# Side-chain changes in a minibinder against a SpoOB helical domain

A site built from helices, with leucines and aromatic rings lying among charged and polar side chains, poses a double problem: a binder must cover the greasy surface without stranding the polar groups beside it. The target here was the SpoOB alpha-helical domain-containing protein from Planococcus, and the binder was an 84-residue helical miniprotein.

Target sequence: MDDRLTVAQSLRHARHDFLNELQMIKLNLDLGRTDRAQALIRTYAEAAMHQSRLSALSMPETEEWLLTAGWRFPELRLVMSCEAKRAPRELDAVLCSWLEAFAENAKEAFSDAWPYPVELHIMEADGRFSLELSGPGDWSSLILDSSQLAIGKACGSDRSKVEIHAQMEG

Starting binder sequence: DRERDRESKRELIKVIIERVIEIIEEAFDDPEDDVAPAPRKILALLGFVEKALPDDPPFVEFVKAFANRQFNGLRRLARRRRRR

All structures and binding effects were predicted by computation, and none was measured. Each variant applied the binder changes named in its heading to the running best, initially the starting design, and was compared with it.

## Phenylalanine 66 to methionine, arginine 69 to histidine, glycine 73 to tyrosine

In the binder's third helix, Phe66 lay against the target's Arg15 and Phe18. Arg69 touched target Ala14 and Leu67, hydrogen-bonding to the latter's backbone, while Gly73 grazed target Val7 and Leu11.

Predicted binding was far weaker, and the variant was dropped. It could not be placed reliably on the target, so neither the lost ring nor the other changes could be singled out.

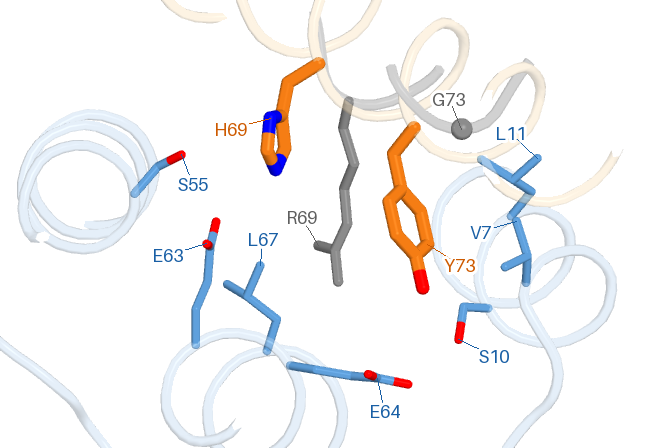
Arginine 69 to histidine and glycine 73 to tyrosine near target Val7, Leu11 and Leu67, with old side chains gray, new ones orange and target residues blue. Here and below, any dashes link polar atoms that lie close in one sampled model; the text follows the consensus of the predictions, so the two can differ.

## Phenylalanine 28 to leucine, phenylalanine 62 to tyrosine

Phe28, in the first helix, rested on target Arg15. Phe62, in the third, sat among the target's Phe18, Glu21, Leu22, Tyr44 and Ala45.

Predicted affinity rose, and this variant became the running best. Leu28 only brushed the target, but Tyr62 kept much of the ring's packing and hydrogen-bonded to target Glu21. Binder Gln70 also gained hydrogen bonds to target Arg15 and the Leu11 backbone. A hydroxyl plausibly suited this hydrophobic pocket with an acidic edge, although neither change was tested alone.

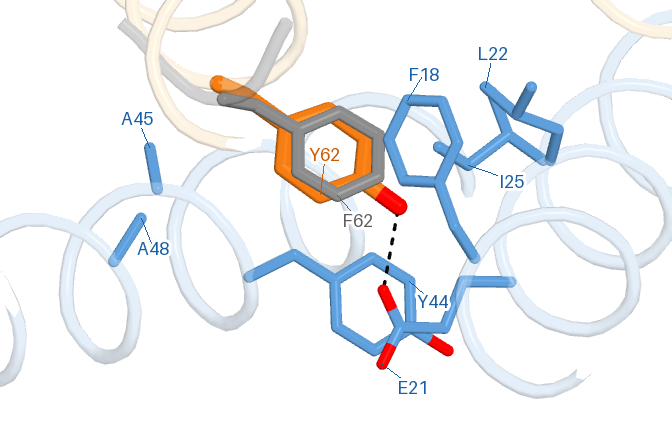
Phenylalanine 62 to tyrosine among target Phe18, Glu21, Leu22 and Tyr44.

## Arginine 80 to glutamate

Arg80, late in the third helix, made only glancing contact with target Val7.

The change was predicted to boost binding and was carried forward. Glu80 touched Val7 just as lightly, so contacts did not explain the gain. An acid may have eased repulsion within the binder's arginine-rich tail.

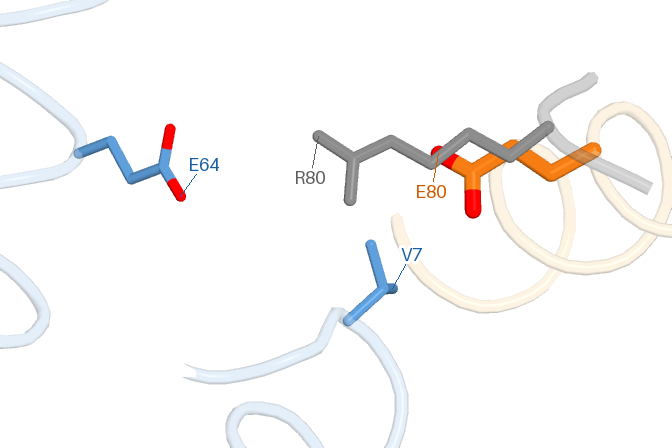
Arginine 80 to glutamate near target Val7 and Glu64.

## Aspartate 29 to glutamate, arginine 69 to tyrosine

Asp29, in the first helix, had no lasting target contact. Arg69 now lay against target Gln51 and hydrogen-bonded to it.

Predicted affinity fell sharply, and the pair was discarded. Glu29 remained unengaged, while Tyr69 rested on target Ser52 without the bond to Gln51. A rigid ring may have been a poor substitute for arginine's flexible reach.

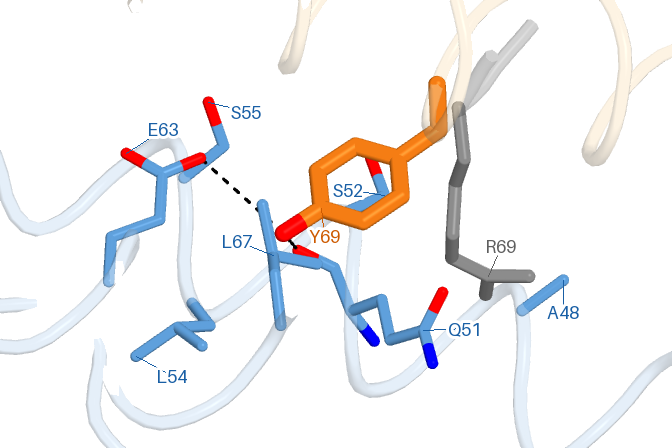
Arginine 69 to tyrosine near target Gln51 and Ser52.

## Glutamate 18 to phenylalanine, tyrosine 62 to phenylalanine, phenylalanine 66 to alanine

Glu18, in the first helix, leaned on target Lys26. Tyr62 was bonded to target Glu21, and both it and Phe66 touched target Phe18.

Predicted binding was much weaker, with no dependable bound arrangement, and the changes were rejected. Losing both the hydroxyl and a neighboring ring probably undermined the contact around target Phe18, though the individual effects were unresolved.

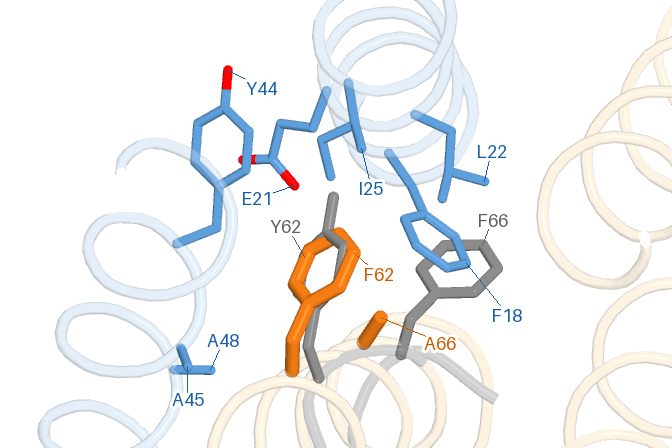
Tyrosine 62 to phenylalanine and phenylalanine 66 to alanine near target Phe18, Glu21 and Tyr44.

## Lysine 14 to histidine

Lys14, in the first helix, touched target Leu29 and formed a salt bridge with target Asp30.

Predicted affinity was essentially unchanged, so lysine stayed. His14 lay against target Leu29 and Thr34 without the salt bridge, suggesting that the charge pair was dispensable.

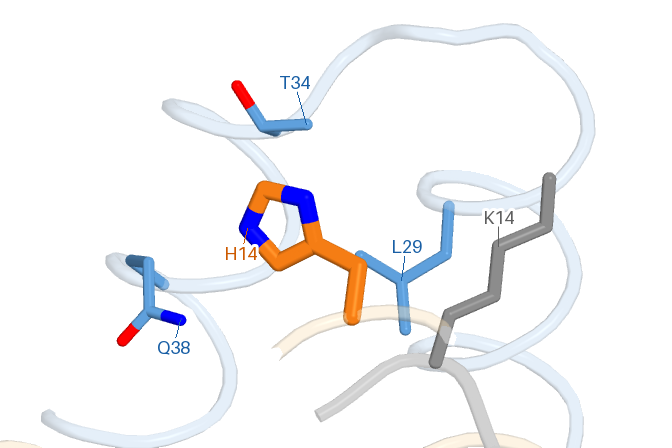
Lysine 14 to histidine near target Leu29 and Thr34.

## Arginine 10 to leucine, alanine 38 to phenylalanine, glutamate 61 to histidine

Arg10, in the first helix, touched target Thr34. Neither Ala38, in the second, nor Glu61, in the third, contacted the target consistently.

Predicted binding was stronger, and all three changes entered the running best. Leu10 reached the target's Leu29, Thr34 and Gln38, Phe38 settled on target Arg15, and His61 met target Met49. The broader packing may have helped, but no one change could be credited.

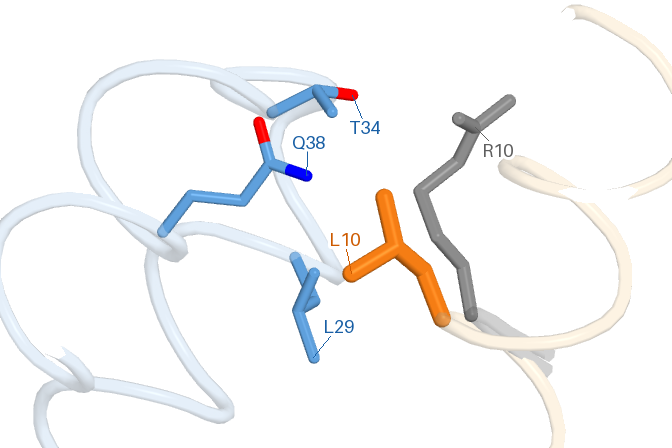
Arginine 10 to leucine beside target Leu29, Thr34 and Gln38.

## Lysine 14 to histidine, arginine 69 to histidine, asparagine 72 to arginine

Lys14 still paired with target Asp30, and Arg69 with target Gln51. Asn72, in the third helix, had no steady partner on the target.

Predicted affinity held level, and the running best stood. His14 hydrogen-bonded to Asp30, His69 skimmed target Leu11 and Ala14, and Arg72 stayed free. In this combination, the bond to Gln51 was apparently expendable.

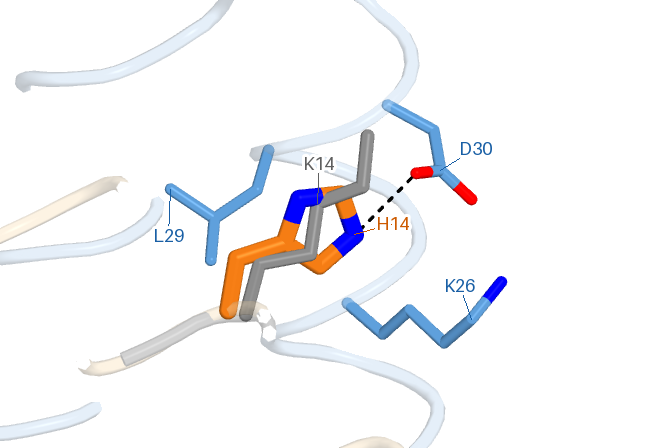
Lysine 14 to histidine near target Leu29 and Asp30.

## Arginine 69 to histidine

Here Arg69, with its hydrogen bond to target Gln51, was changed alone.

Predicted affinity was far lower, and arginine was retained. His69 bonded to target Ser52 instead, and binder Gln70 lost its bond to the target's Leu11 backbone. Histidine's effect thus seemed to depend on context, and the contacts did not establish why the preceding variant had tolerated it.

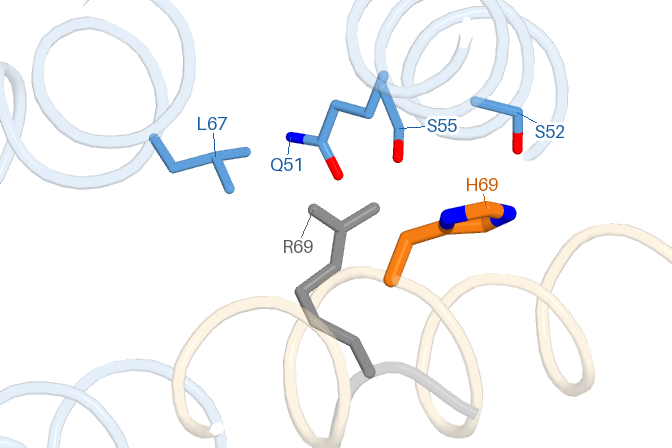
Arginine 69 to histidine near target Gln51 and Ser52.

## Arginine 6 to tyrosine, leucine 10 to glutamate

Early in the first helix, Arg6 grazed the target's Thr34, Asp35 and Gln38, while Leu10 covered its Leu29, Thr34 and Gln38.

Predicted binding was comparable, and neither change was adopted. Tyr6 made no steady contact, but Glu10 still touched Leu29 and Thr34. Position 10 therefore appeared not to require a hydrophobic side chain.

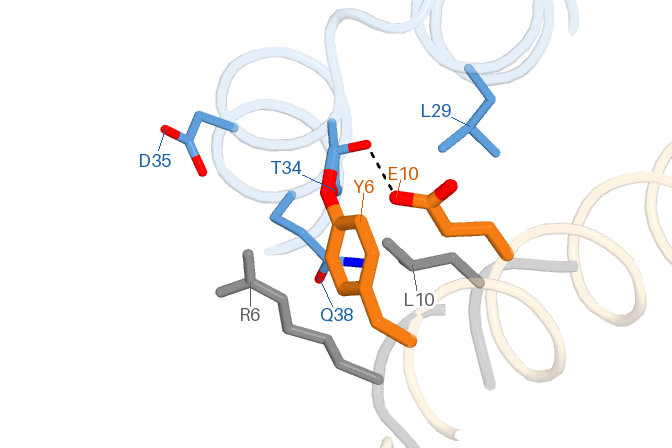
Arginine 6 to tyrosine and leucine 10 to glutamate near target Leu29, Thr34 and Gln38.

## Glutamine 70 to glutamate

Gln70, in the third helix, packed against target Leu11 and hydrogen-bonded to its backbone.

The change left predicted affinity about the same and was not kept. Glu70 formed a salt bridge with target Arg15 instead, so one polar interaction probably offset the loss of another.

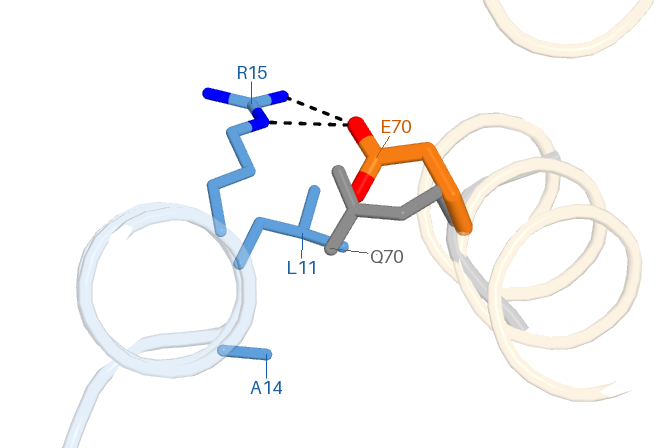
Glutamine 70 to glutamate near target Leu11 and Arg15.

## Isoleucine 13 to alanine, arginine 76 to tyrosine

Ile13, in the first helix, met target Ile41, and Arg76, in the third, lay on target Val7.

Together these were predicted to diminish binding greatly, and they were set aside. Tyr76 still touched Val7, whereas Ala13 no longer reached the target. Lost hydrophobic packing was a likely cause, although the tyrosine could also have contributed.

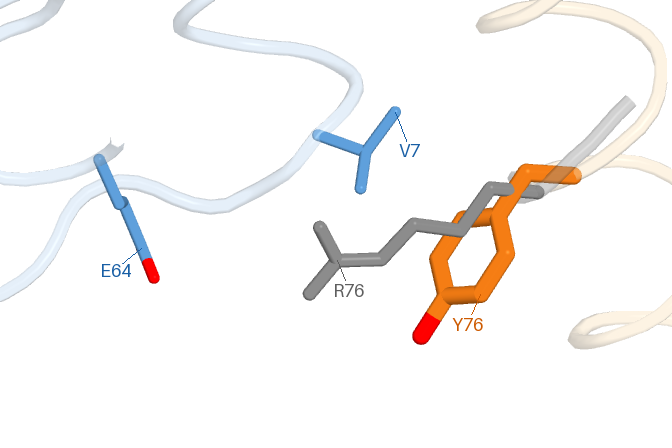
Arginine 76 to tyrosine near target Val7 and Glu64.

## Glutamine 70 to glutamate, arginine 76 to lysine

Gln70 was bonded to the target's Leu11 backbone, and Arg76 rested on target Val7.

Predicted binding neither strengthened nor weakened appreciably, leaving the running best in place. Glu70 again paired with target Arg15, and Lys76 kept Val7 while pairing with target Glu64. These salt bridges may have repaid little more than the cost of shedding water.

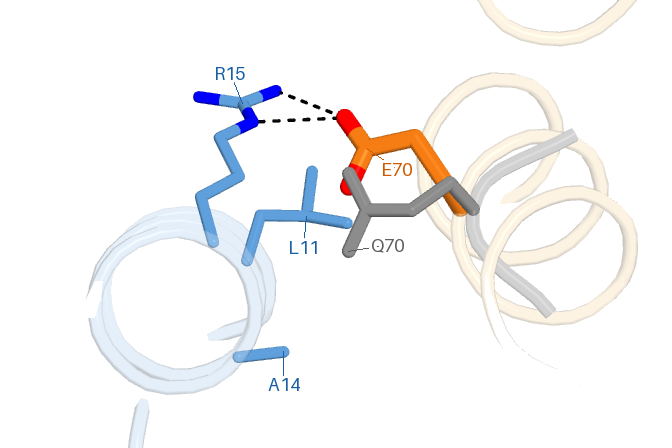
Glutamine 70 to glutamate beside target Leu11, Ala14 and Arg15.

## Arginine 81 to alanine

Arg81, near the end of the third helix, had no persistent target contact.

Predicted affinity hardly moved, and arginine remained. Ala81 was equally detached, consistent with a position outside the interface.

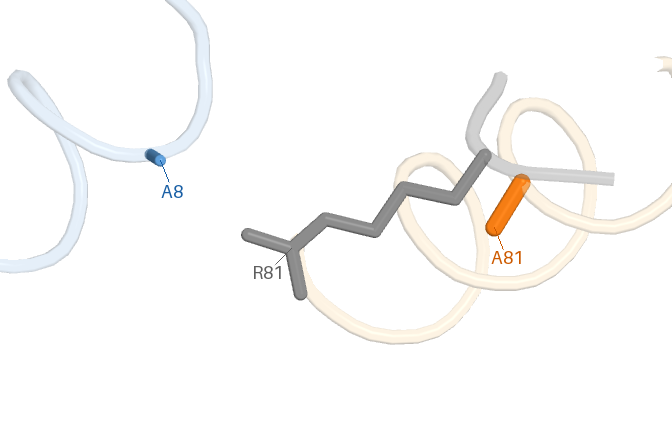
Arginine 81 to alanine, shown with target Ala8.

## Lysine 14 to histidine

Lys14, still against target Leu29 and paired with target Asp30, was changed alone in the updated running best.

Predicted binding was again similar, and lysine was kept. His14 preserved the Leu29 contact and hydrogen-bonded to Asp30. Either polar side chain seemed adequate here.

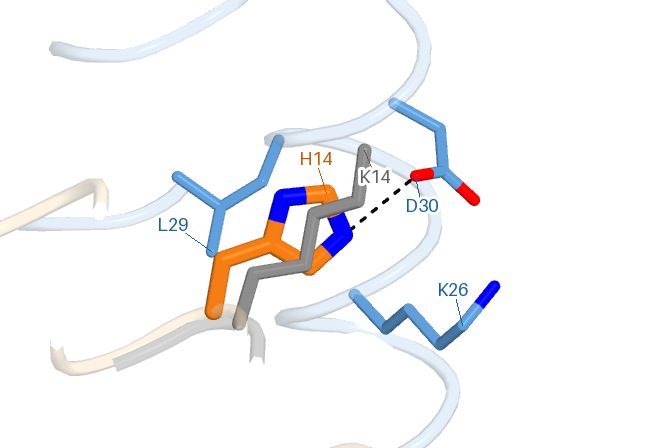
Lysine 14 to histidine beside target Lys26, Leu29 and Asp30.

## Isoleucine 24 to phenylalanine, tyrosine 62 to tryptophan, leucine 74 to valine

Ile24, in the first helix, touched target Phe18 and Leu19. In the third, Tyr62 occupied the pocket beside target Glu21, and Leu74 covered target Leu11.

Predicted affinity was lower, and the variant was abandoned. Phe24 added target Arg15, and Trp62 added target Ile25 while still bonding to Glu21, but Val74 scarcely reached Leu11. Crowding by the larger rings or thinner coverage of Leu11 could have outweighed the new contacts.

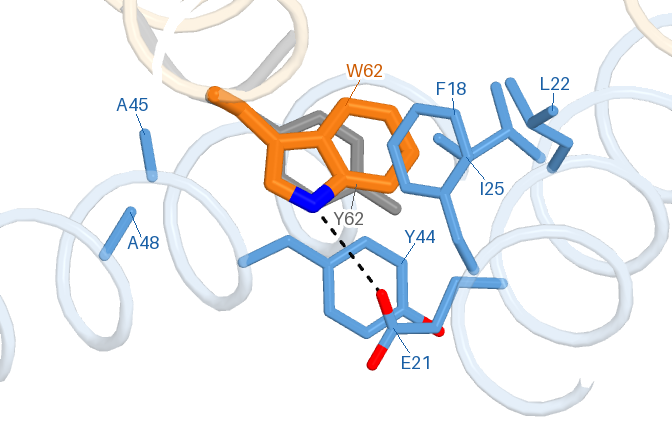
Tyrosine 62 to tryptophan among target Phe18, Glu21, Ile25 and Tyr44.

## Phenylalanine 59 to tyrosine, tyrosine 62 to tryptophan, arginine 81 to tyrosine

Phe59, in the third helix, lay on target Ile41. Tyr62 held its packing and its bond to target Glu21, while Arg81 was unengaged.

Predicted affinity fell steeply, no trustworthy complex emerged, and the changes were not retained. Tryptophan had permitted a modelled complex before, so a hydroxyl near the nonpolar Ile41, or the combined bulk, may have been responsible.

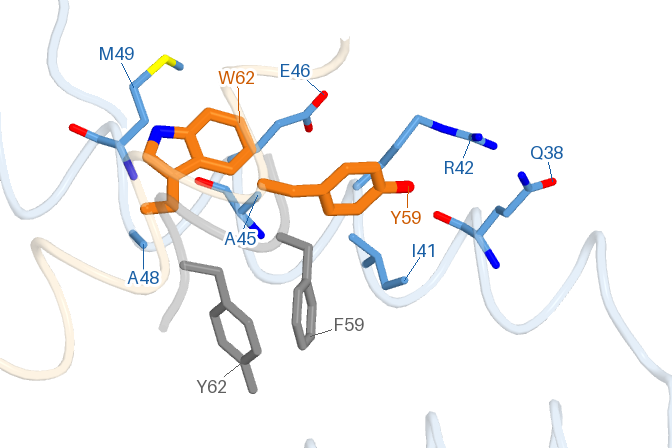
Phenylalanine 59 to tyrosine and tyrosine 62 to tryptophan near target Ile41 and Ala45.

## Leucine 10 to asparagine, isoleucine 17 to tyrosine, phenylalanine 38 to leucine

Leu10 touched target Leu29, Thr34 and Gln38. Ile17, in the first helix, nestled against target Leu22, Ile25 and Lys26, and Phe38 lay on target Arg15.

Predicted binding was very much weaker, and the running best was unaltered. Asn10 kept only Thr34, Leu38 lost contact, and Tyr17 shifted to target Leu29 and Ile41. The bulky tyrosine may have disturbed the fit between helices, as binder Lys14, Glu18 and Val20 also lost contacts, but it was not tested alone.

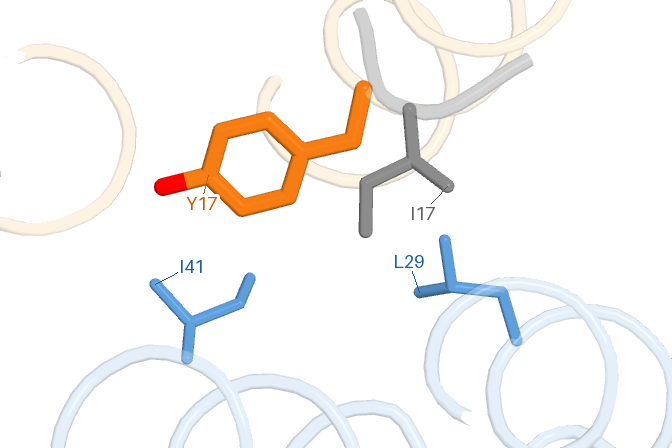
Isoleucine 17 to tyrosine near target Leu29 and Ile41.

## The resulting design and its site

The overall best carried Leu10, Leu28, Phe38, His61, Tyr62 and Glu80. Its predicted binding was far stronger than the starting design's, and its interface was modelled with confidence.

Final binder sequence: DRERDRESKLELIKVIIERVIEIIEEALDDPEDDVAPFPRKILALLGFVEKALPDDPPFVHYVKAFANRQFNGLRRLARERRRR

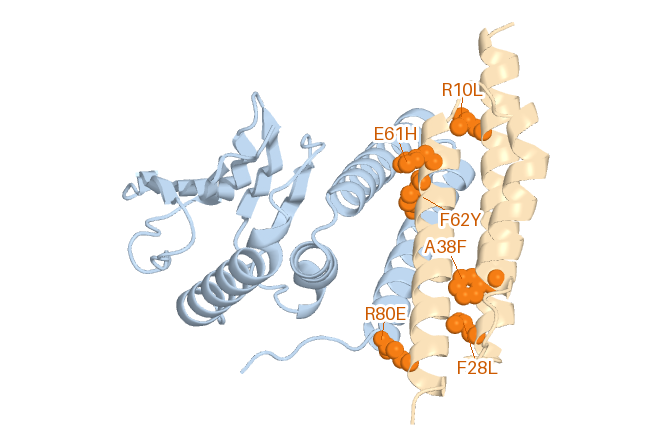
The final complex, with the target pale blue, the binder pale orange and side chains that differ from the start as orange spheres.

The predictions favored an aliphatic face on the binder's first helix, with Ile13, Ile17, Val20, Ile21 and Ile24 covering the target's Phe18, Leu19, Leu22, Ile25 and Ile41. On the third helix they favored Phe59 against target Ile41, Phe66 against target Arg15 and Phe18, Tyr62 pairing ring packing with a hydrogen bond to target Glu21, and Leu74 on target Leu11. Most of these preferences rested on contacts or combined changes rather than isolated tests.

At the margins, the best design placed Phe38 on target Arg15 and His61 on target Met49. Arginine was the safest choice at binder position 69, and glutamate was favored over arginine at 80. Positions 10, 14, 70 and 81 accepted alternatives, and extra salt bridges brought no predicted gain. The predictions argued against combinations that shrank binder residues 13, 66 or 74, or enlarged 17, 24, 59 or 62 beyond the side chains of the best design.